Reading a nanobody's grip on a nickel superoxide dismutase, one mutation at a time

The surface in question is a mostly greasy patch where helices meet loops, with acidic side chains at its edges. It belongs to a nickel superoxide dismutase from a bacterial candidate phylum, an enzyme family that disposes of superoxide. The binder is a nanobody, a single antibody domain that reaches its target mainly through three loops, CDR1, CDR2 and CDR3. Every structure here is a model, and every verdict on binding comes from a computed score of the interface, not from a laboratory measurement.

Target sequence: MIRIIERLIGEPRTVYAHCDIPCGIYKTQPSLTAAETVEMMTQKILALPIDGTPQEVLQARNSFVRMVMVKEEHAELCKRELLILWTDYFKPEHLKQFPDLHEKVWAATKLCSKNKREVNLDAAKELKAAVSEIADIFEKTHEAEHSH
Starting nanobody: EVQLLESGGGLVQAGDSLRLSCAASGRTSSIIVDGWFRQAPGKEREFVAAIQRIGGRTYYADSVKGRFTISRDNAKNTVYLQMNSLKPEDTAIYYCAAITTLRSISVRRPEYYDYWGQGTQVTVSS

Residues are numbered sequentially along each chain. On the target, the helices contribute Q43, I45, L46, A47, E56, F64 and D122, while the loops contribute L48, P49, I50, D51 and V119. In the starting model, the nanobody's CDR2 covers much of the greasy part: I54 sits on Q43, L46 and A47, R57 lies against P49, and Q52 and Y59 hydrogen-bond to the target's backbone. From CDR1, S29 hydrogen-bonds to D122 and I32 rests on L46. From CDR3, V107 packs against I50 and R108 forms a salt bridge with D51. This design is the first reference.

Problem: What happens when R to K at position 57 in CDR2 is combined with S to N at position 106 in CDR3? In the reference, R57 lies against the target's P49, and S106 makes only slight contact with I50 and D51.
Solution: The candidate is expected to be a much weaker binder, so the reference stays. The model no longer places either new residue with confidence. Lysine keeps the positive charge but lacks arginine's broad, flat end, which may suit P49 less well; the pair leaves each mutation's share unknown.

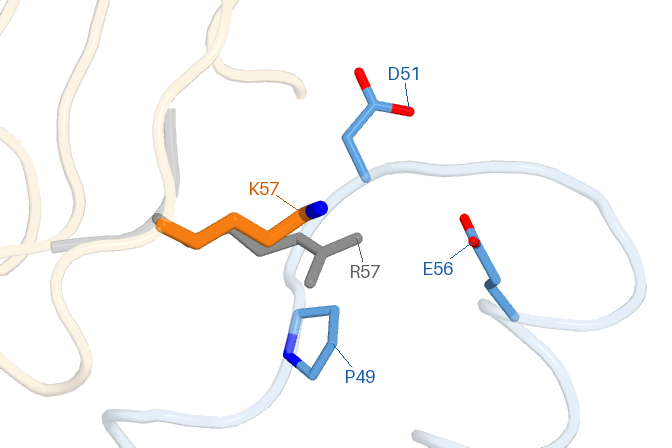
R to K at position 57, with the old side chain in gray, the new one in orange and the target's P49, D51 and E56 in blue. In every panel, a dashed line is a polar contact in that particular model; the text counts only contacts that most of the models share.

Problem: Can the interface take Q to L at position 52 in CDR2 together with V to F at position 107 in CDR3? Q52 hydrogen-bonds to the target's backbone at L46 and L48 and packs on I50, which V107 also touches.
Solution: A large loss of affinity is expected, and the reference is kept. No reliable placement emerges for L52 or F107. Leucine cannot make glutamine's side-chain hydrogen bonds, a likely part of the cost, though the bulkier F107 may contribute too.

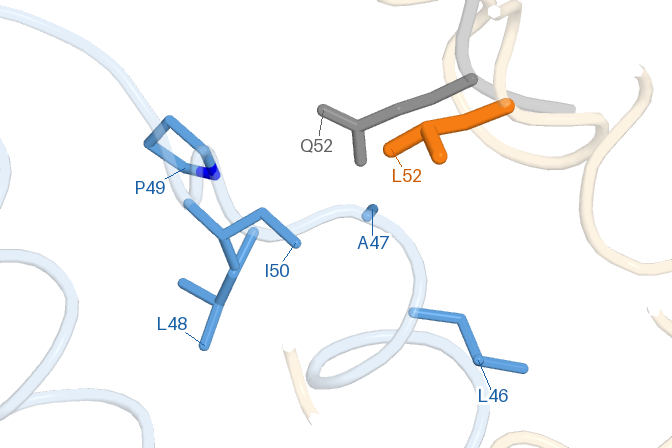
Q to L at position 52, near the target's L46, A47, L48, P49 and I50.

Problem: How much does the exact form of the positive charge matter in CDR3? The mutation is R to K at position 108, where arginine forms a salt bridge with the target's D51.
Solution: Affinity is expected to stay about level, and the reference does not change. K108 touches D51 only lightly in the model. Both side chains are positively charged, so a general attraction to the acidic D51 may persist without the modelled salt bridge.

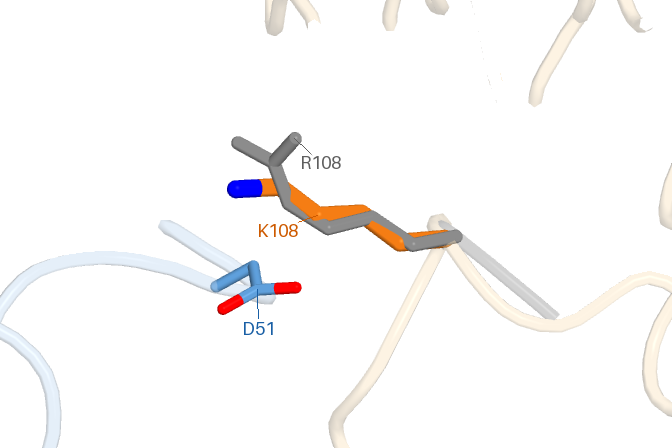
R to K at position 108, facing the target's D51.

Problem: What do S to I at position 29 in CDR1 and Y to D at position 59 in CDR2 do together? S29 hydrogen-bonds to the target's D122, while Y59 hydrogen-bonds to the backbone of I50 and packs on D51.
Solution: This candidate is expected to bind far more weakly, and it is set aside. Neither I29 nor D59 settles into a dependable position. Isoleucine cannot replace serine's side-chain hydrogen bond, and D59 would bring negative charge close to D51; either could hurt, and the test does not separate them.

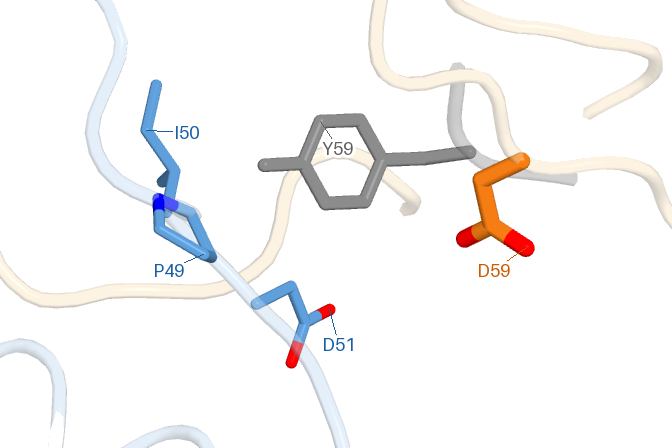
Y to D at position 59, beside the target's P49, I50 and D51.

Problem: Does the centre of CDR2 accept I to P at position 54, made alongside S to Y at position 106 in CDR3? I54 packs on the target's Q43, L46 and A47; S106 lightly touches I50 and D51.
Solution: Affinity is expected to fall sharply, leaving the reference in place. The modelled contacts of P54 and Y106 cannot be trusted. Proline's rigid ring may disturb the loop, and tyrosine is much larger than serine, but the blame cannot be divided.

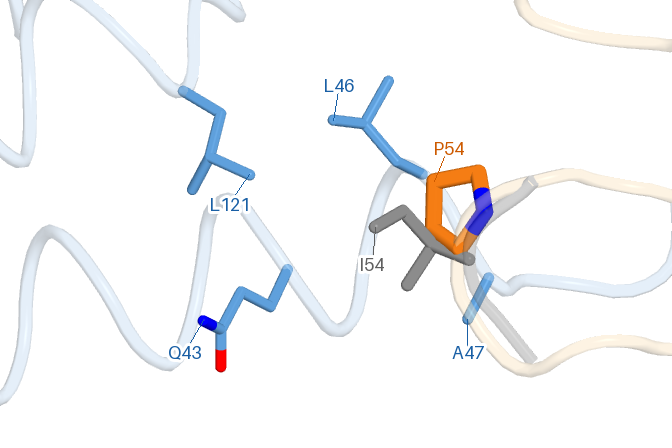
I to P at position 54, over the target's Q43, L46, A47 and L121.

Problem: Is there room for a large aromatic side chain beside I54? The single mutation is G to W at position 55, where glycine makes slight contact with the target's A47.
Solution: Apparently not: the candidate is expected to be a much weaker binder, and the reference holds. W55 has no well-defined place in the model. With no other mutation present, the loss belongs to this one, and tryptophan's sheer size is the likely reason.

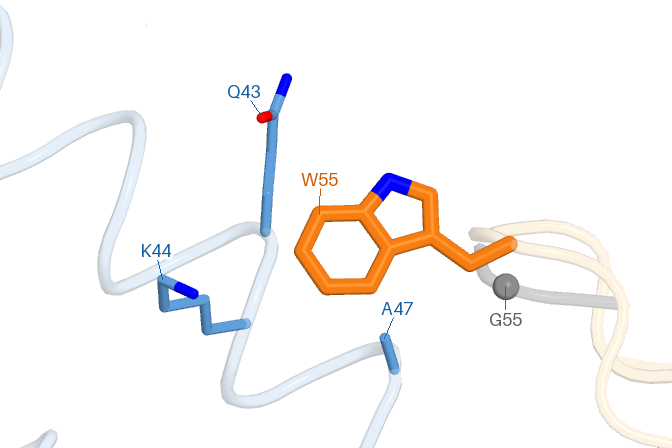
G to W at position 55, near the target's Q43, K44 and A47.

Problem: What if position 55 receives a smaller greasy residue, G to L, while Y becomes K at position 59? G55 grazes the target's A47, and Y59 hydrogen-bonds to the backbone of I50 and packs on D51.
Solution: The pair is expected to reduce affinity greatly and is not carried forward. Neither new side chain can be placed with assurance. Leucine is still bulky beside glycine, and lysine lacks tyrosine's aromatic ring despite a charge that could attract D51; which change costs more is unclear.

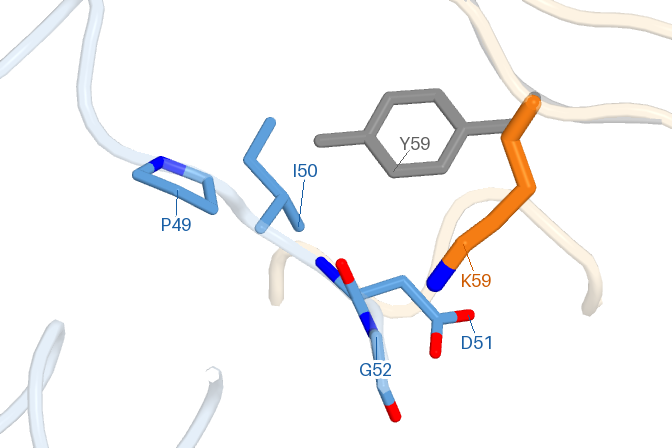
Y to K at position 59, laid onto the reference's pose, with the target's P49, I50, D51 and G52.

Problem: Would a slightly smaller greasy side chain serve at position 54? The mutation is I to V, and I54 packs on the target's Q43, L46 and A47.
Solution: This candidate is expected to be a stronger binder and becomes the new reference. V54 packs on the same three target residues. Valine stays greasy while being a little smaller, which may ease the fit, but the contacts themselves do not explain the gain.

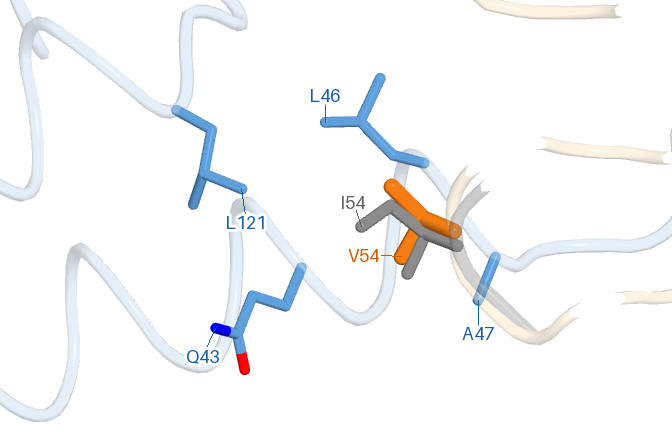
I to V at position 54, against the target's Q43, L46, A47 and L121.

Problem: Can the greasy residues of CDR3 be exchanged for others? Here L becomes F at position 102 and I becomes L at position 105. L102 packs on the target's I50, and I105 packs on V57.
Solution: Little change in affinity is expected, so the reference remains. F102 now brushes F64, while L105 lightly meets I50, D51 and R61. All these side chains are greasy, which may be why the contacts can shift without much net effect.

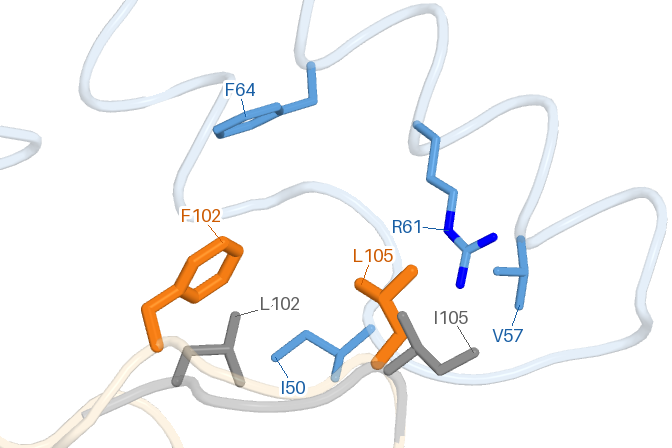
I to L at position 105 and L to F at position 102, near the target's I50, V57, R61 and F64.

Problem: How does the reference respond to G to H at position 55 in CDR2 plus L to R at position 102 in CDR3? G55 only skims the target's A47, whereas L102 packs on I50.
Solution: A far weaker binder is expected, and the reference is retained. Neither H55 nor R102 is modelled with any certainty. Histidine adds bulk where glycine had none, and arginine puts charge in a greasy setting; both are plausible causes, and neither is isolated.

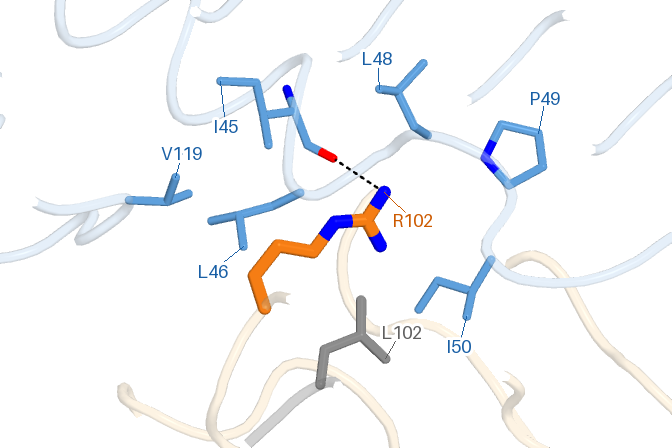
L to R at position 102, near the target's I45, L46, L48, P49, I50 and V119.

Problem: Does V107 depend on its backbone contact? The mutation is V to P at position 107 in CDR3. In the current reference, V107 packs on the target's I50 and D51, and its backbone hydrogen-bonds to D51.
Solution: Predicted affinity barely moves, and the reference stands. P107 still packs on I50 and D51 but loses the backbone bond, and the S106 bond to D51 goes as well. Elsewhere, Y59 gains packing on I50, L102 moves from I50 to V119, and I105 leaves V57. The retained greasy contact may offset the losses.

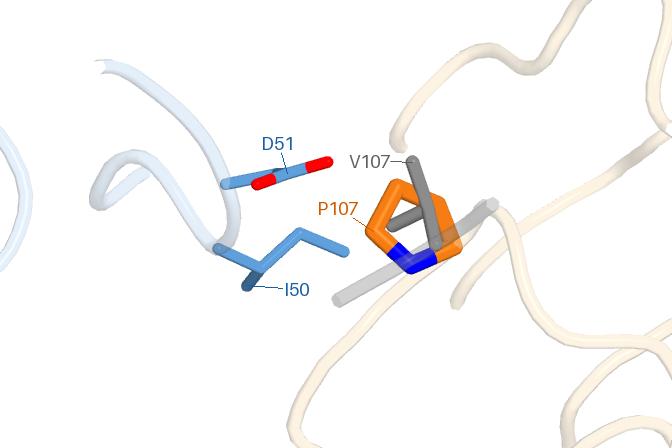
V to P at position 107, by the target's I50 and D51.

Problem: What does the side chain at position 57 contribute? The mutation R to G removes it from CDR2, where R57 packs on the target's P49.
Solution: The candidate is expected to be a weaker binder, though not drastically so, and the reference is kept. G57 has no steady contact with the target. In CDR3, S106 and the backbone of V107 also lose their hydrogen bonds to D51, and V107 no longer packs there. Losing the side chain that covers P49 is the simplest explanation.

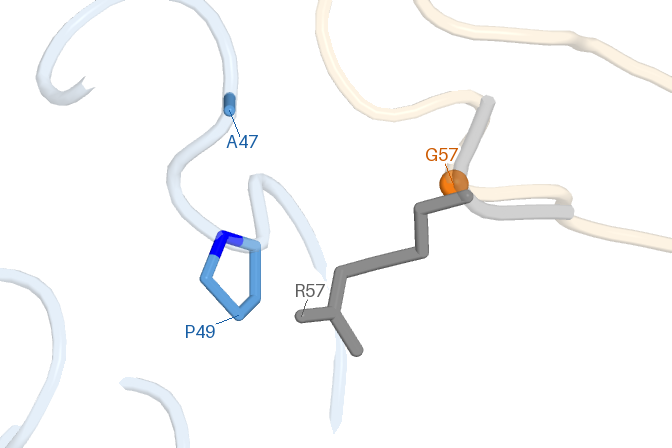
R to G at position 57, near the target's A47 and P49.

Problem: Can two serines in CDR3 be replaced at once, with S to A at position 104 and S to T at position 106? S104 lightly touches the target's I50, and S106 hydrogen-bonds to D51.
Solution: The pair is expected to enhance affinity and becomes the new reference. A104 keeps the light touch on I50, and T106 keeps the bond to D51. L102 shifts from I50 to V119, while I105 lets go of V57. Threonine retains serine's hydroxyl, which fits the preserved bond, but the source of the gain is not isolated.

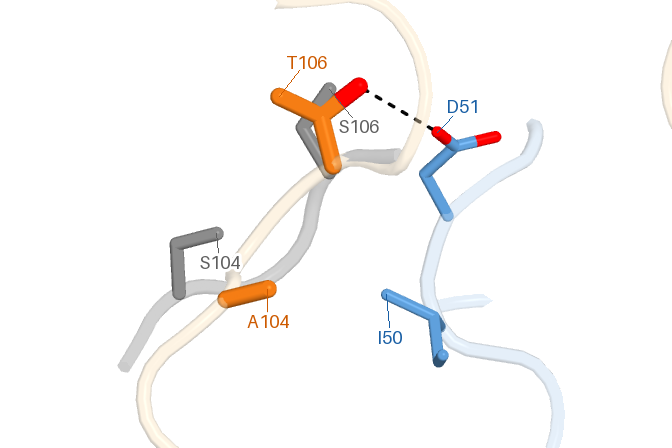
S to T at position 106 and S to A at position 104, facing the target's I50 and D51.

Problem: What follows from Q to K at position 52 combined with V back to I at position 54, both in CDR2? Q52 hydrogen-bonds to the target's backbone at L46 and L48 and packs on I50; V54 packs on Q43, L46 and A47.
Solution: The prediction is a much weaker binder, and the reference does not move. Confidence is lost in the placement of both K52 and I54. Since earlier references carried isoleucine at 54 with a clear pose, the charged lysine is the likelier culprit, though this pairing cannot prove it.

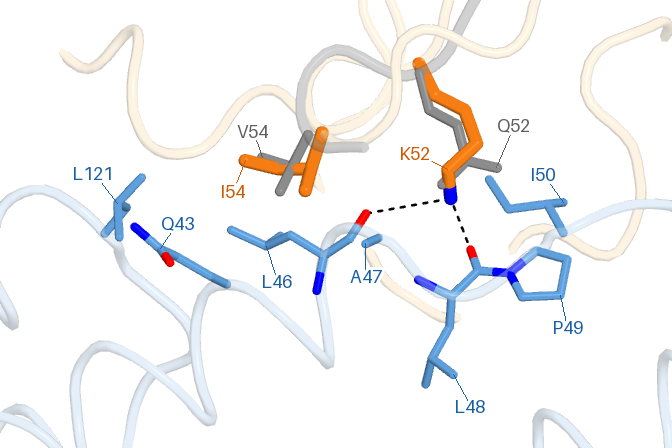
Q to K at position 52 and V to I at position 54, around the target's Q43, L46, A47, L48, P49, I50 and L121.

Problem: Do small changes near and beyond the edge of the contact matter? V becomes A at position 33 in CDR1, and D becomes A at position 114 in CDR3. V33 slightly touches the target's I50; D114 has no steady contact.
Solution: Stronger binding is expected, and this candidate is the new reference. A33 keeps its slight touch, A114 remains clear of the target, and Q52 gains a hydrogen bond to the backbone of I50. The smaller A33 may give neighbouring residues more room, but the two mutations are not separated.

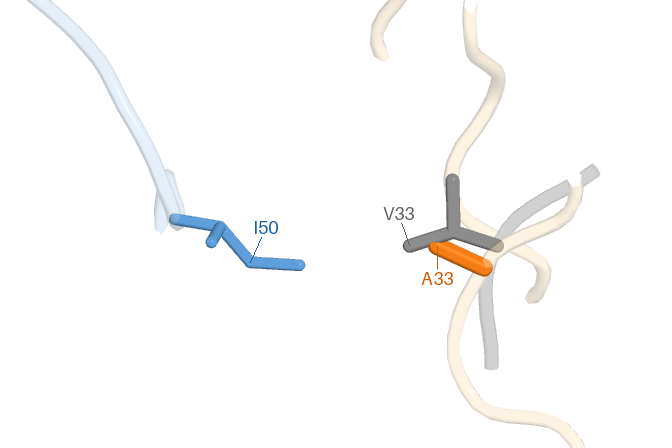
V to A at position 33, near the target's I50.

This last candidate is the best overall. It carries V54, A104, T106, A33 and A114, and is expected to bind far more strongly than the starting nanobody, although the model of its interface is only moderately confident.

Final nanobody: EVQLLESGGGLVQAGDSLRLSCAASGRTSSIIADGWFRQAPGKEREFVAAIQRVGGRTYYADSVKGRFTISRDNAKNTVYLQMNSLKPEDTAIYYCAAITTLRAITVRRPEYYAYWGQGTQVTVSS

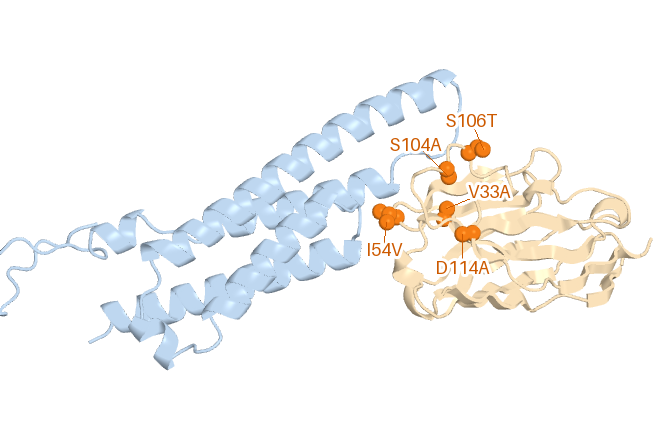
The whole final complex, with the target in pale blue, the binder in pale orange and the side chains that differ from the start as orange spheres.

What, then, does this target want? The predictions favor a compact, greasy residue at 54 to cover Q43, L46 and A47, with valine ahead of isoleucine. They favor glycine at 55: tryptophan fails alone, and leucine and histidine fail in pairs. Arginine is the best choice tested at 57, over P49. Glutamine at 52 and tyrosine at 59 look worth keeping for their bonds to the target's backbone, although their replacements were tried only in company.

In CDR3, D51 favors a positive charge at 108, where lysine does about as well as arginine, and a small hydroxyl residue at 106, where threonine appears in a better pair. Position 107 tolerates valine or proline against I50. Position 102 seems to suit a greasy side chain, while arginine there is doubtful. In CDR1, S29 is best left to bond with D122, though that too rests on a paired test. Above all, the predictions advise against adding bulk at 55, and urge caution about placing charge within the greasy patch.